# Designing a helical minibinder against SarZ

A surface that mixes aromatic rings with charged side chains poses a problem for a binder. Covering the rings can release water favorably, but covering a polar group takes away its water, and that cost has to be repaid with a suitable partner. The chosen site on SarZ, an HTH-type transcriptional regulator from Flavobacteriales, presented such a mixture.

Target sequence: MIAFSEHLCFKTYAVSRYITGLYKPYLDEISLTYPQYLVMLVLWENGEMNISKIGEYLHLDNGTLTPLLKRMEKNGLLSRNRSMDDERVVLINLTEDGKVLKEQTKHIPEAVQSCFPLNGEKKKELMNTLDEILLAQNQSEI

Starting binder, 76 residues: SIREAIREVLEEVIRLFEDDQAALIKMLLEAALEALGGSPEARRALEQAREIIDGYANSDDEETRRQLERLLREYQ

Here is the predicted structure of the unmutated complex.
């Protein structure tokens, strides 16, 4: 790891990598990466969706999503098909393997929560600080 | 050293690539360019990595992996 000093963007990157990494032992057992897991969560909840809608849910652009979905299709989790109504629209559906995988993931949220390194008060403080930053992002700033 | 710093960043890029973490790669590369970009060597290497990741949407996994690994070998 680069020994960056006090760069906020690097600390944010490192924390995100750490927290999402808590999922890895559990996701490896079912051969999912964390971003794949997020896509699966959205599809399990909503069913068929176009790529743009998935991107809205996950805050990911199509340039990031397309290669991710190609890997998932190659692994047999979902299919990508052009819409009969508009060939520019790509529809994403779970395969049967993707659908049944949900049952193997139900324990993951609790397991990760038990590994989280902050107590309840510290976690609440962190969430409040992150919410303040995210609110500023939603407002026009110069 | 600057070359060691470049190597460590590129190793992390490859690990993140294997974990489908393109968004984190972009964050990492921007932070690294801010911190190390005063070095022409670091700027060149980090911008090459960014170009490889930006082109990934139009390439396959193996080609992208090969490009990243080729770049890493220059700093071993």
């Amino acid at each position: 790891m680069i020994a960056f000093s006090e760069h906020l963007c690097f600390k944010t990157y490192a924390v995100s990598r750490y927290i999402t990494g808590l999922y890895k032992p559990y996701l490896d057992e079912i051969s999912l990466t964390y971003p794949q897991y997020l896509v699966m969560l959205v599809l399990w909840e909503n069913g068929e969706m176009n790529i743009s809608k998935i991107g809205e849910y996950l805050h990911l652009d199509n340039g990031t999503l397309t290669p991710l979905l190609k890997r998932m299709e190659k692994n047999g989790l979902l299919s990508r098909n052009r819409s009969m109504d508009d060939e520019r629209v790509v529809l994403i559906n779970l395969t049967e393997d993707g659908k049944v995988l949900k049952e193997q993931t139900k324990h993951i949220p609790e397991a990760v929560q038990s590994c989280f390194p902050l107590n309840g008060e510290k976690k609440k403080e962190l969430m409040n600080t992150l919410d303040e930053i995210l609110l500023a992002q939603n407002q026009s700033e110069i | 050293s600057i070359r060691e710093a470049i190597r460590e960043v590129l190793e992390e890029v490859i690990r993140l690539f294997e974990d489908d973490q393109a968004a984190l790669i972009k964050m990492l590369l921007e932070a690294a360019l801010e911190a190390l970009g005063g070095s022409p060597e670091a700027r060149r290497a980090l911008e090459q990595a960014r170009e490889i990741i930006d082109g990934y949407a139009n390439s396959d996994d193996e080609e992208t992996r090969r490009q990243l690994e080729r770049l890493l070998r220059e700093y071993q």

The target's Phe4, Phe10 and Tyr13 offered rings, while its Arg17, Lys24 and Arg71 offered positive charges. The starting binder met the site mainly with its first two helices and the loop between them, with further contacts from helices 3 and 4.

All structures and binding outcomes here came from computation, not from experiment. Each trial made one or two swaps in the binder and was compared with the current lead, initially the starting design.

## 1. Glu12 to Asp and Ala57 to His

The binder's Glu12, in helix 1, hydrogen-bonded to the target's Tyr13, formed a salt bridge with its Arg17 and lay against both. Ala57, in helix 3, rested on the target's Gly63.

The modelled interface was essentially unchanged, and neither swap was kept. The shorter Asp12 held only the salt bridge, His57 found no steady partner, and the binder's Leu16 lost contact with Tyr13. The contacts did not explain why these losses cost so little.

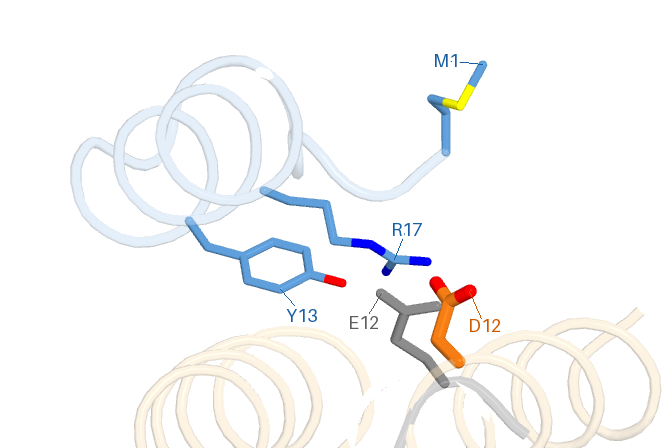
Glu12 to Asp, with the old side chain in gray, the new one in orange and the target's Met1, Tyr13 and Arg17 in blue. Throughout, dashed lines are the polar contacts of just the one model drawn; the text counts only contacts that most of the models share.

## 2. Glu8 to Ser

Glu8, in the binder's first helix, only grazed the target's Ile2. With serine there, the design was predicted to bind about as well, and the current lead stayed. Ser8 made no lasting contact, which suggested that the glutamate's light touch had contributed little.

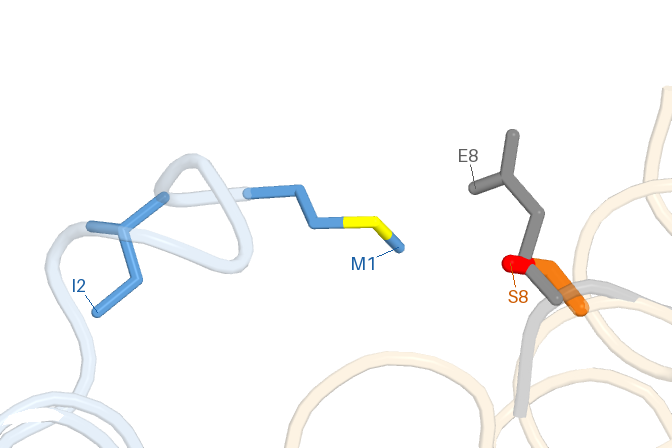
Glu8 to Ser, with the target's Met1 and Ile2.

## 3. Asp61 to Thr

The binder's Asp61, in helix 4, lay against the target's Arg71 and formed a salt bridge with it. Predicted binding held level, and the swap was set aside. Neutral Thr61 hardly reached the arginine, so the bridge appeared dispensable. An exposed ion pair often adds little because water already solvates both partners well.

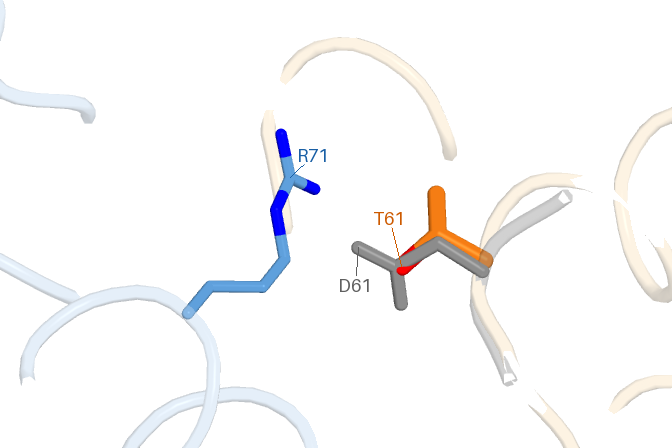
Asp61 to Thr, with the target's Arg71.

## 4. Phe17 to Tyr

Phe17, in the binder's helix 1, brushed the target's Arg71. The modelled interface neither improved nor deteriorated, so phenylalanine remained. Tyr17 did hydrogen-bond to Arg71, and the binder's Tyr56 came to lie against that arginine too. The new bond may simply have replaced an equally good one to water.

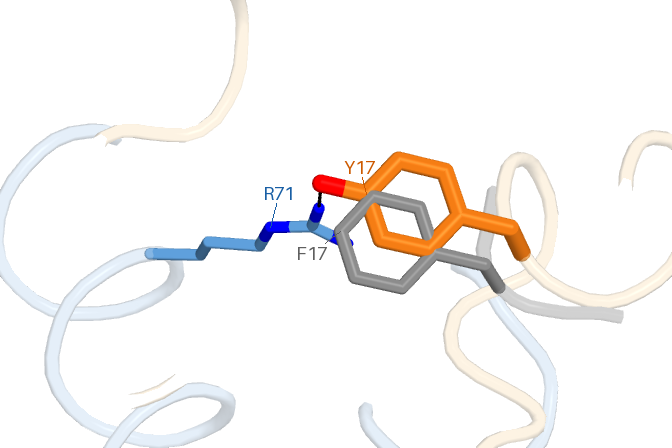
Phe17 to Tyr, with the target's Arg71.

## 5. Asp61 to Asn

This swap replaced the binder aspartate that paired with the target's Arg71 with an amide of similar shape. The design was predicted to bind much as before and was not adopted. Asn61 stayed against the arginine and hydrogen-bonded to it. Like threonine, it suggested that this position did not need a negative charge.

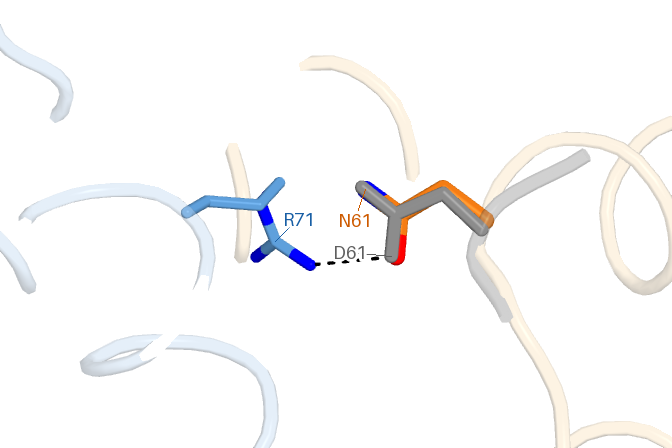
Asp61 to Asn, with the target's Arg71.

## 6. Leu16 to Ile

The binder's Leu16, in helix 1, sat against the target's Tyr13. Its isomer left predicted binding about the same, and the current lead stood.

Ile16 touched both Tyr13 and the target's Arg17. Nearby, the binder's Asp19 gained a salt bridge to Arg17 and its Gln21 a hydrogen bond to the target's Thr20, while its Asp20 lost one to the target's Gln36. The gains and losses may have cancelled.

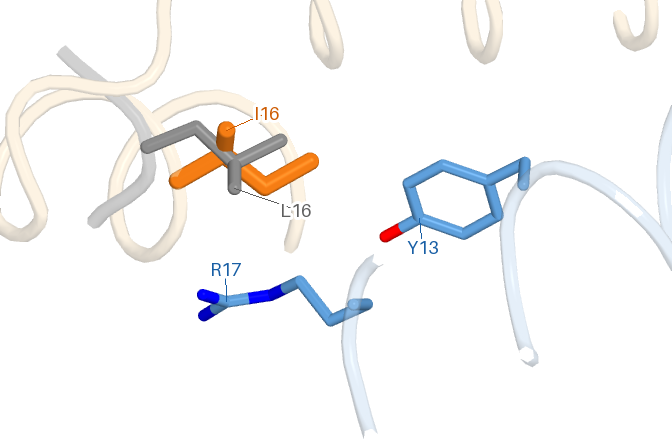
Leu16 to Ile, with the target's Tyr13 and Arg17.

## 7. Ala35 to Ile and Asp61 to Trp

Ala35, in the binder's helix 2, touched the target's Phe4, and Asp61 still formed its salt bridge to the target's Arg71. This design was predicted to bind better and became the current lead, carrying both swaps forward.

Ile35 reached the target's His7 as well as Phe4. Trp61 lay against Arg71, although the binder's Tyr56 lost its hydrogen bond to that residue. A larger aliphatic group can cover more of a ring, and an indole can interact favorably with a guanidinium group. Either might have helped, but neither swap was tried alone.

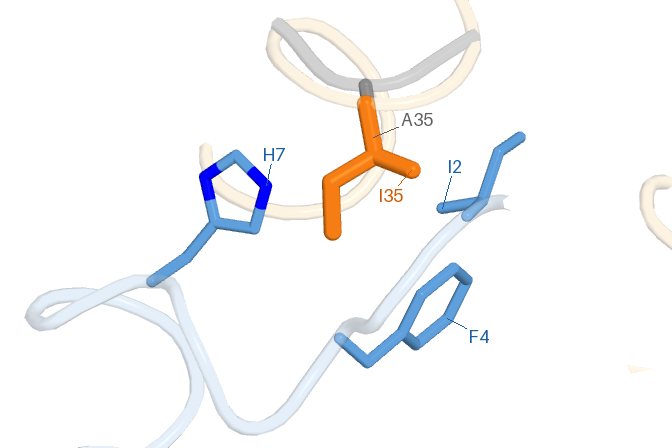
Ala35 to Ile, with the target's Ile2, Phe4 and His7.

## 8. Ala23 to Pro and Ile35 to Gln

In the binder's helix 2, Ala23 made glancing contact with the target's Leu60 and Thr64, while Ile35 covered its Phe4 and His7. The modelled interface deteriorated, and both swaps were dropped.

Pro23 sat more firmly on Leu60 and Thr64, and Gln35 kept Phe4 while hydrogen-bonding to His7. However, the binder's Asp20 lost its salt bridge to the target's Arg71. Proline's constrained backbone may have disturbed the adjoining loop, or glutamine may have been a poorer cover for the rings.

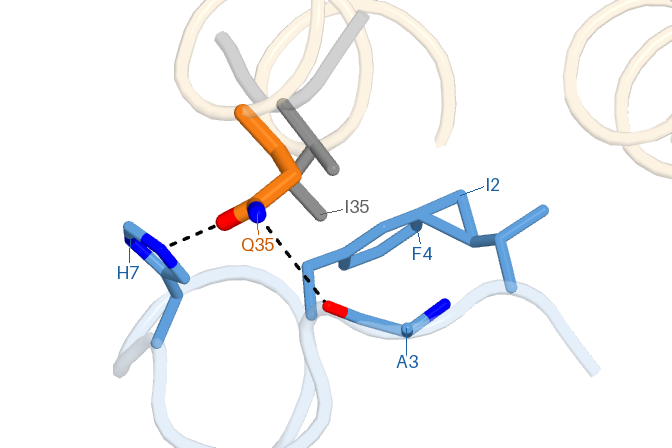
Ile35 to Gln, with the target's Ile2, Ala3, Phe4 and His7.

## 9. Asp19 to Asn and Leu28 to Val

Asp19, at the end of the binder's helix 1, formed a salt bridge with the target's Lys24. Leu28, in helix 2, leaned on the target's Tyr13. The variant was predicted to bind far worse and was discarded.

The model could not place this binder reliably, so there were no new contacts to interpret. Asparagine removed a charge, while valine was shorter than leucine and less suited to a helix. Either or both could have been responsible.

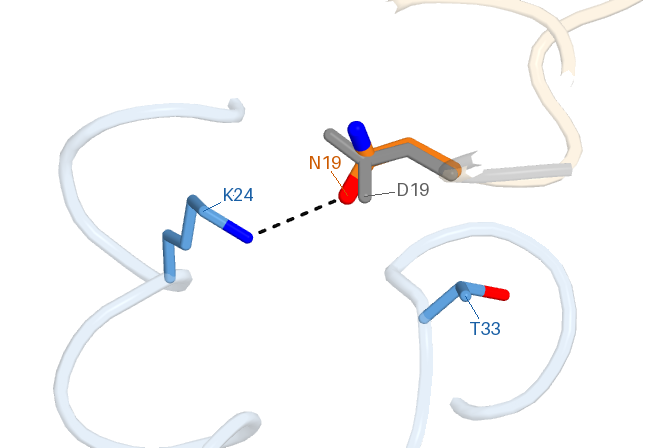
Asp19 to Asn, with the target's Lys24 and Thr33.

## 10. Ala22 to Val

Ala22, near the start of the binder's helix 2, only just reached the target's Thr64. With valine, the modelled interface improved, and this design took over as the current lead.

Val22 settled against Thr64. The binder's Gln21 also gained a hydrogen bond to the target's Thr20, and its Glu12 made closer contact with the target's Arg17. Threonine has a methyl group as well as a hydroxyl, so a modestly larger nonpolar neighbor probably filled a small gap.

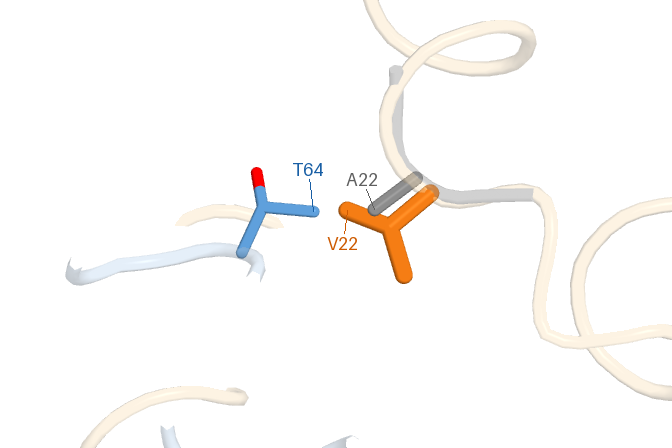
Ala22 to Val, with the target's Thr64.

## 11. Asp20 to Asn and Ala57 to Ser

Asp20, in the binder's loop, hydrogen-bonded to the target's Thr33 and Gln36, nestled against its Thr33, Pro35 and Leu68, and formed a salt bridge with its Arg71. Ala57 touched the target's Gly63. The pair was predicted to bind far more weakly, and neither swap was retained.

Ser57 preserved the Gly63 contact. Asn20 kept Thr33 and Leu68 but lost Gln36, Pro35 and the salt bridge, and neighboring Gln21 lost its hydrogen bond. That made the missing carboxylate the likelier cause, although serine could not be excluded.

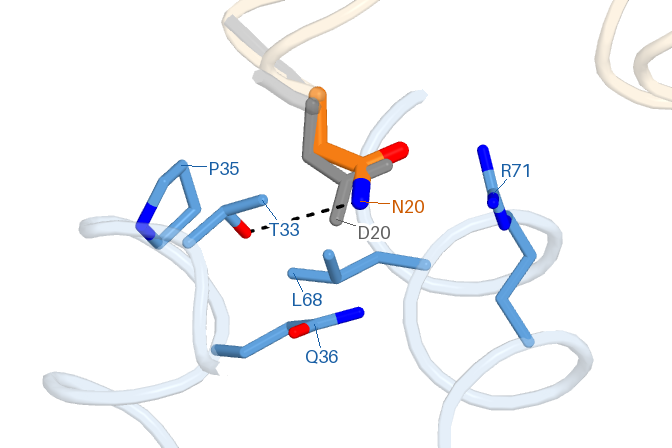
Asp20 to Asn, with the target's Thr33, Pro35, Gln36, Leu68 and Arg71.

## 12. Leu16 to Phe

An aromatic ring replaced the binder leucine lying on the target's Tyr13. The design was predicted to bind worse, so leucine stayed.

Phe16 touched Tyr13 and Arg17, but the binder's Glu12 and Leu24 no longer pressed against that target arginine, and Gln21 lost its hydrogen bond to the target's Thr20. The ring probably made room for itself at its neighbors' expense.

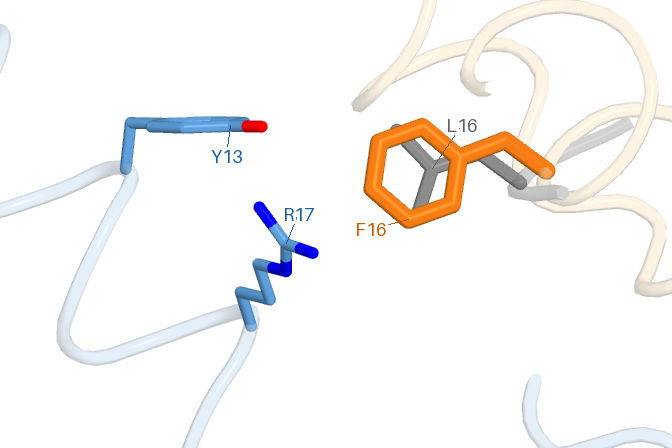
Leu16 to Phe, with the target's Tyr13 and Arg17.

## 13. Leu24 to Phe and Ala31 to Leu

In the binder's helix 2, Leu24 lay on the target's Tyr13 and Arg17, and Ala31 on its Phe10. The modelled interface deteriorated, leaving the current lead in place.

Phe24 added contact with the target's Ser16, and Leu31 with Tyr13. Meanwhile, the binder's Gln21 and Lys26 lost their hydrogen bonds to the target's Thr20 and Thr64, respectively. Extra bulk at one or both positions may have shifted the helix away from those partners.

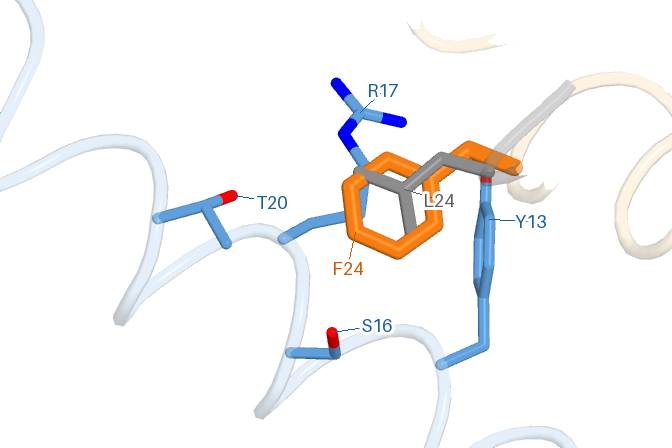
Leu24 to Phe, with the target's Tyr13, Ser16, Arg17 and Thr20.

## 14. Leu16 to Met and Ala31 to Met

The binder's Leu16 and Ala31 touched the target's Tyr13 and Phe10, respectively. With methionine at both, the design was predicted to bind more weakly and was set aside.

Met16 kept Tyr13, and Met31 spread across the target's Cys9, Phe10 and Tyr13. Yet the same neighboring contacts disappeared as with Phe16. Crowding was again plausible, though it could not be assigned to either methionine.

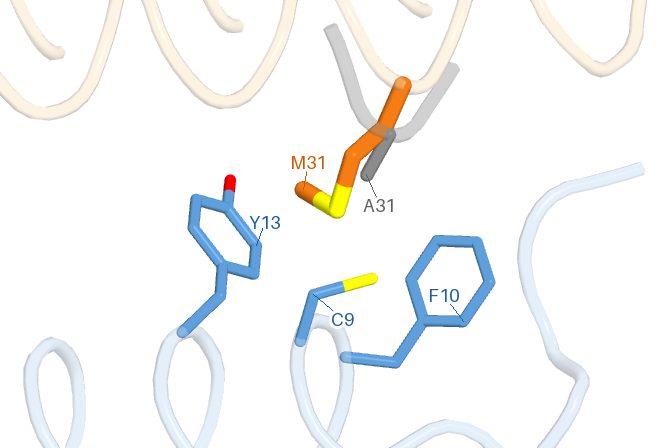
Ala31 to Met, with the target's Cys9, Phe10 and Tyr13.

## 15. Leu16 to Asn

Here the binder leucine against the target's Tyr13 gave way to a small amide. The design was predicted to bind far more tightly and became the current lead.

Asn16 hydrogen-bonded to the target's Tyr13 and Arg17 and rested against the arginine. The binder's Glu12 moved onto Tyr13 and gave up its salt bridge to Arg17, which paired with the binder's Asp19 instead. This spot apparently suited a compact partner for the tyrosine hydroxyl and the guanidinium group. Leucine, isoleucine, phenylalanine and methionine could cover those groups but could not offer such side-chain hydrogen bonds.

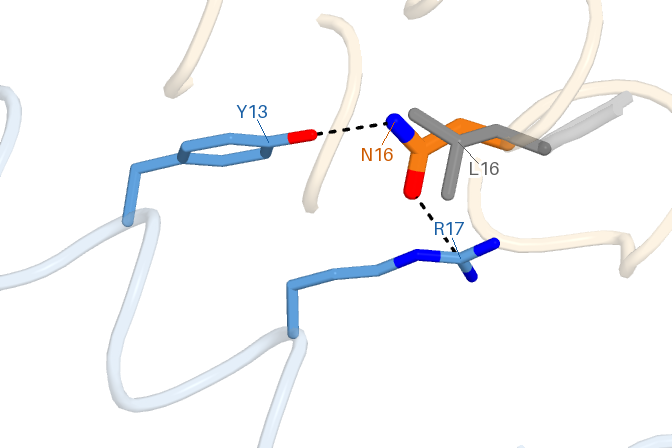
Leu16 to Asn, with the target's Tyr13 and Arg17.

## 16. Ala23 to Ser and Leu36 to His

The binder's Ala23 skimmed the target's Leu60 and Thr64, and Leu36, farther along helix 2, lay on the target's Phe4. The modelled interface deteriorated, and the swaps were not kept.

Ser23 touched as lightly as alanine had, whereas His36 had no steady contact. Losing nonpolar cover on Phe4 was the more evident explanation, although serine might also have weakened the helix.

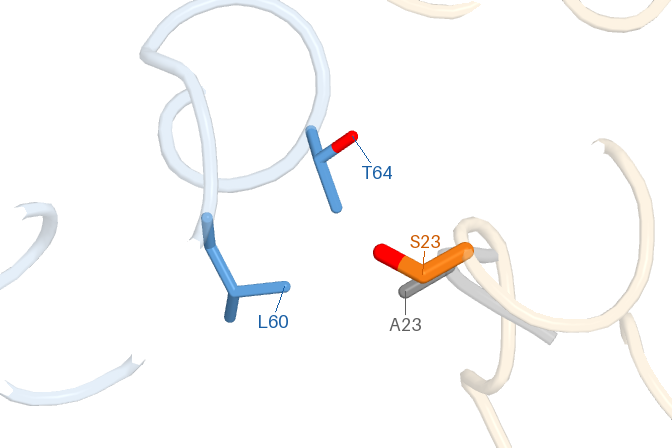
Ala23 to Ser, with the target's Leu60 and Thr64.

## 17. Asp20 to Ile

The binder's Asp20 still linked the target's Thr33, Gln36 and Arg71 while touching its Pro35 and Leu68. With isoleucine, the design was predicted to bind far worse, and the current lead was retained.

No dependable arrangement of the complex emerged. Isoleucine's side chain could supply neither hydrogen bonds nor charge, which probably left this polar pocket unsatisfied. This lone swap supported the suspicion that Asp20 lay behind the loss in trial 11.

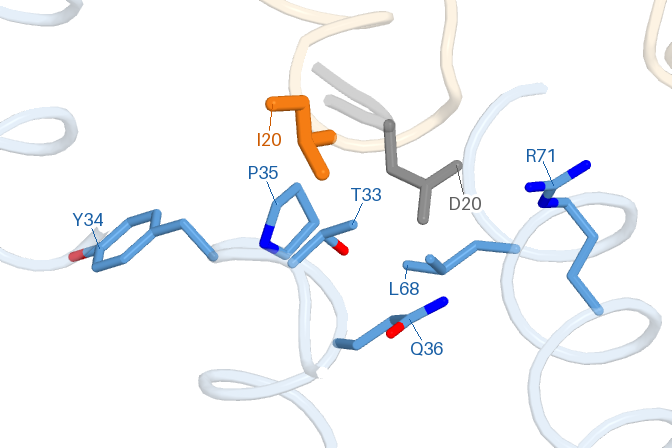
Asp20 to Ile, with the target's Thr33, Tyr34, Pro35, Gln36, Leu68 and Arg71.

## The final design and what SarZ wants from a binder

The best design overall came from trial 15: SIREAIREVLEEVIRNFEDDQVALIKMLLEAALEILGGSPEARRALEQAREIIDGYANSDWEETRRQLERLLREYQ

It carried Leu16 to Asn, Ala22 to Val, Ala35 to Ile and Asp61 to Trp. Its interface was modelled with confidence, and it was predicted to bind far better than the starting design.

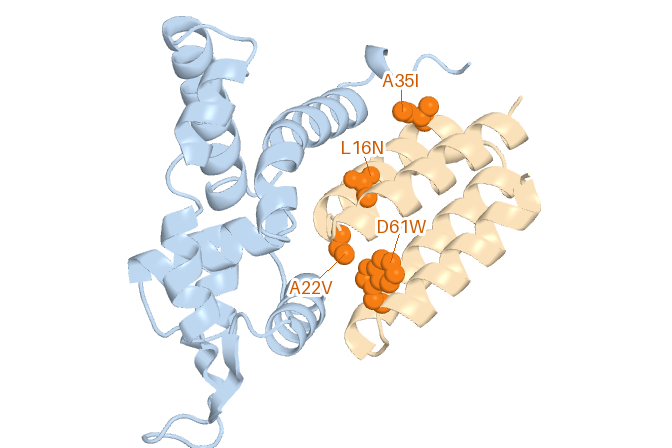
The final complex, with the target in pale blue, the binder in pale orange and the side chains that differ from the start as orange spheres.

The predictions favored a precise polar center. Binder position 20 needed aspartate, among the residues tried, to meet the target's Thr33, Gln36 and Arg71. Position 16 did best with a small amide bonding to the target's Tyr13 and Arg17. Beside them, the binder's Asp19 paired with the target's Arg17 and Lys24, though its contribution was never isolated.

Along helix 2, the predictions favored nonpolar side chains of fitting size: valine at 22 against the target's Thr64, leucines at 24 and 28 around its Tyr13, alanine at 31 by its Cys9 and Phe10, and isoleucine at 35 and leucine at 36 over its Phe4. Of these, only valine was tested by a single swap. Binder position 61 needed no charge, and tryptophan there was favored together with Ile35.

The predictions argued against removing the charge at binder position 20 or placing an aromatic ring at 16. Less firmly, they disfavored added bulk at 24 and 31 and polar replacements at 35 and 36. Extra contacts tended not to help when they came at the cost of the surrounding hydrogen bonds and salt bridges.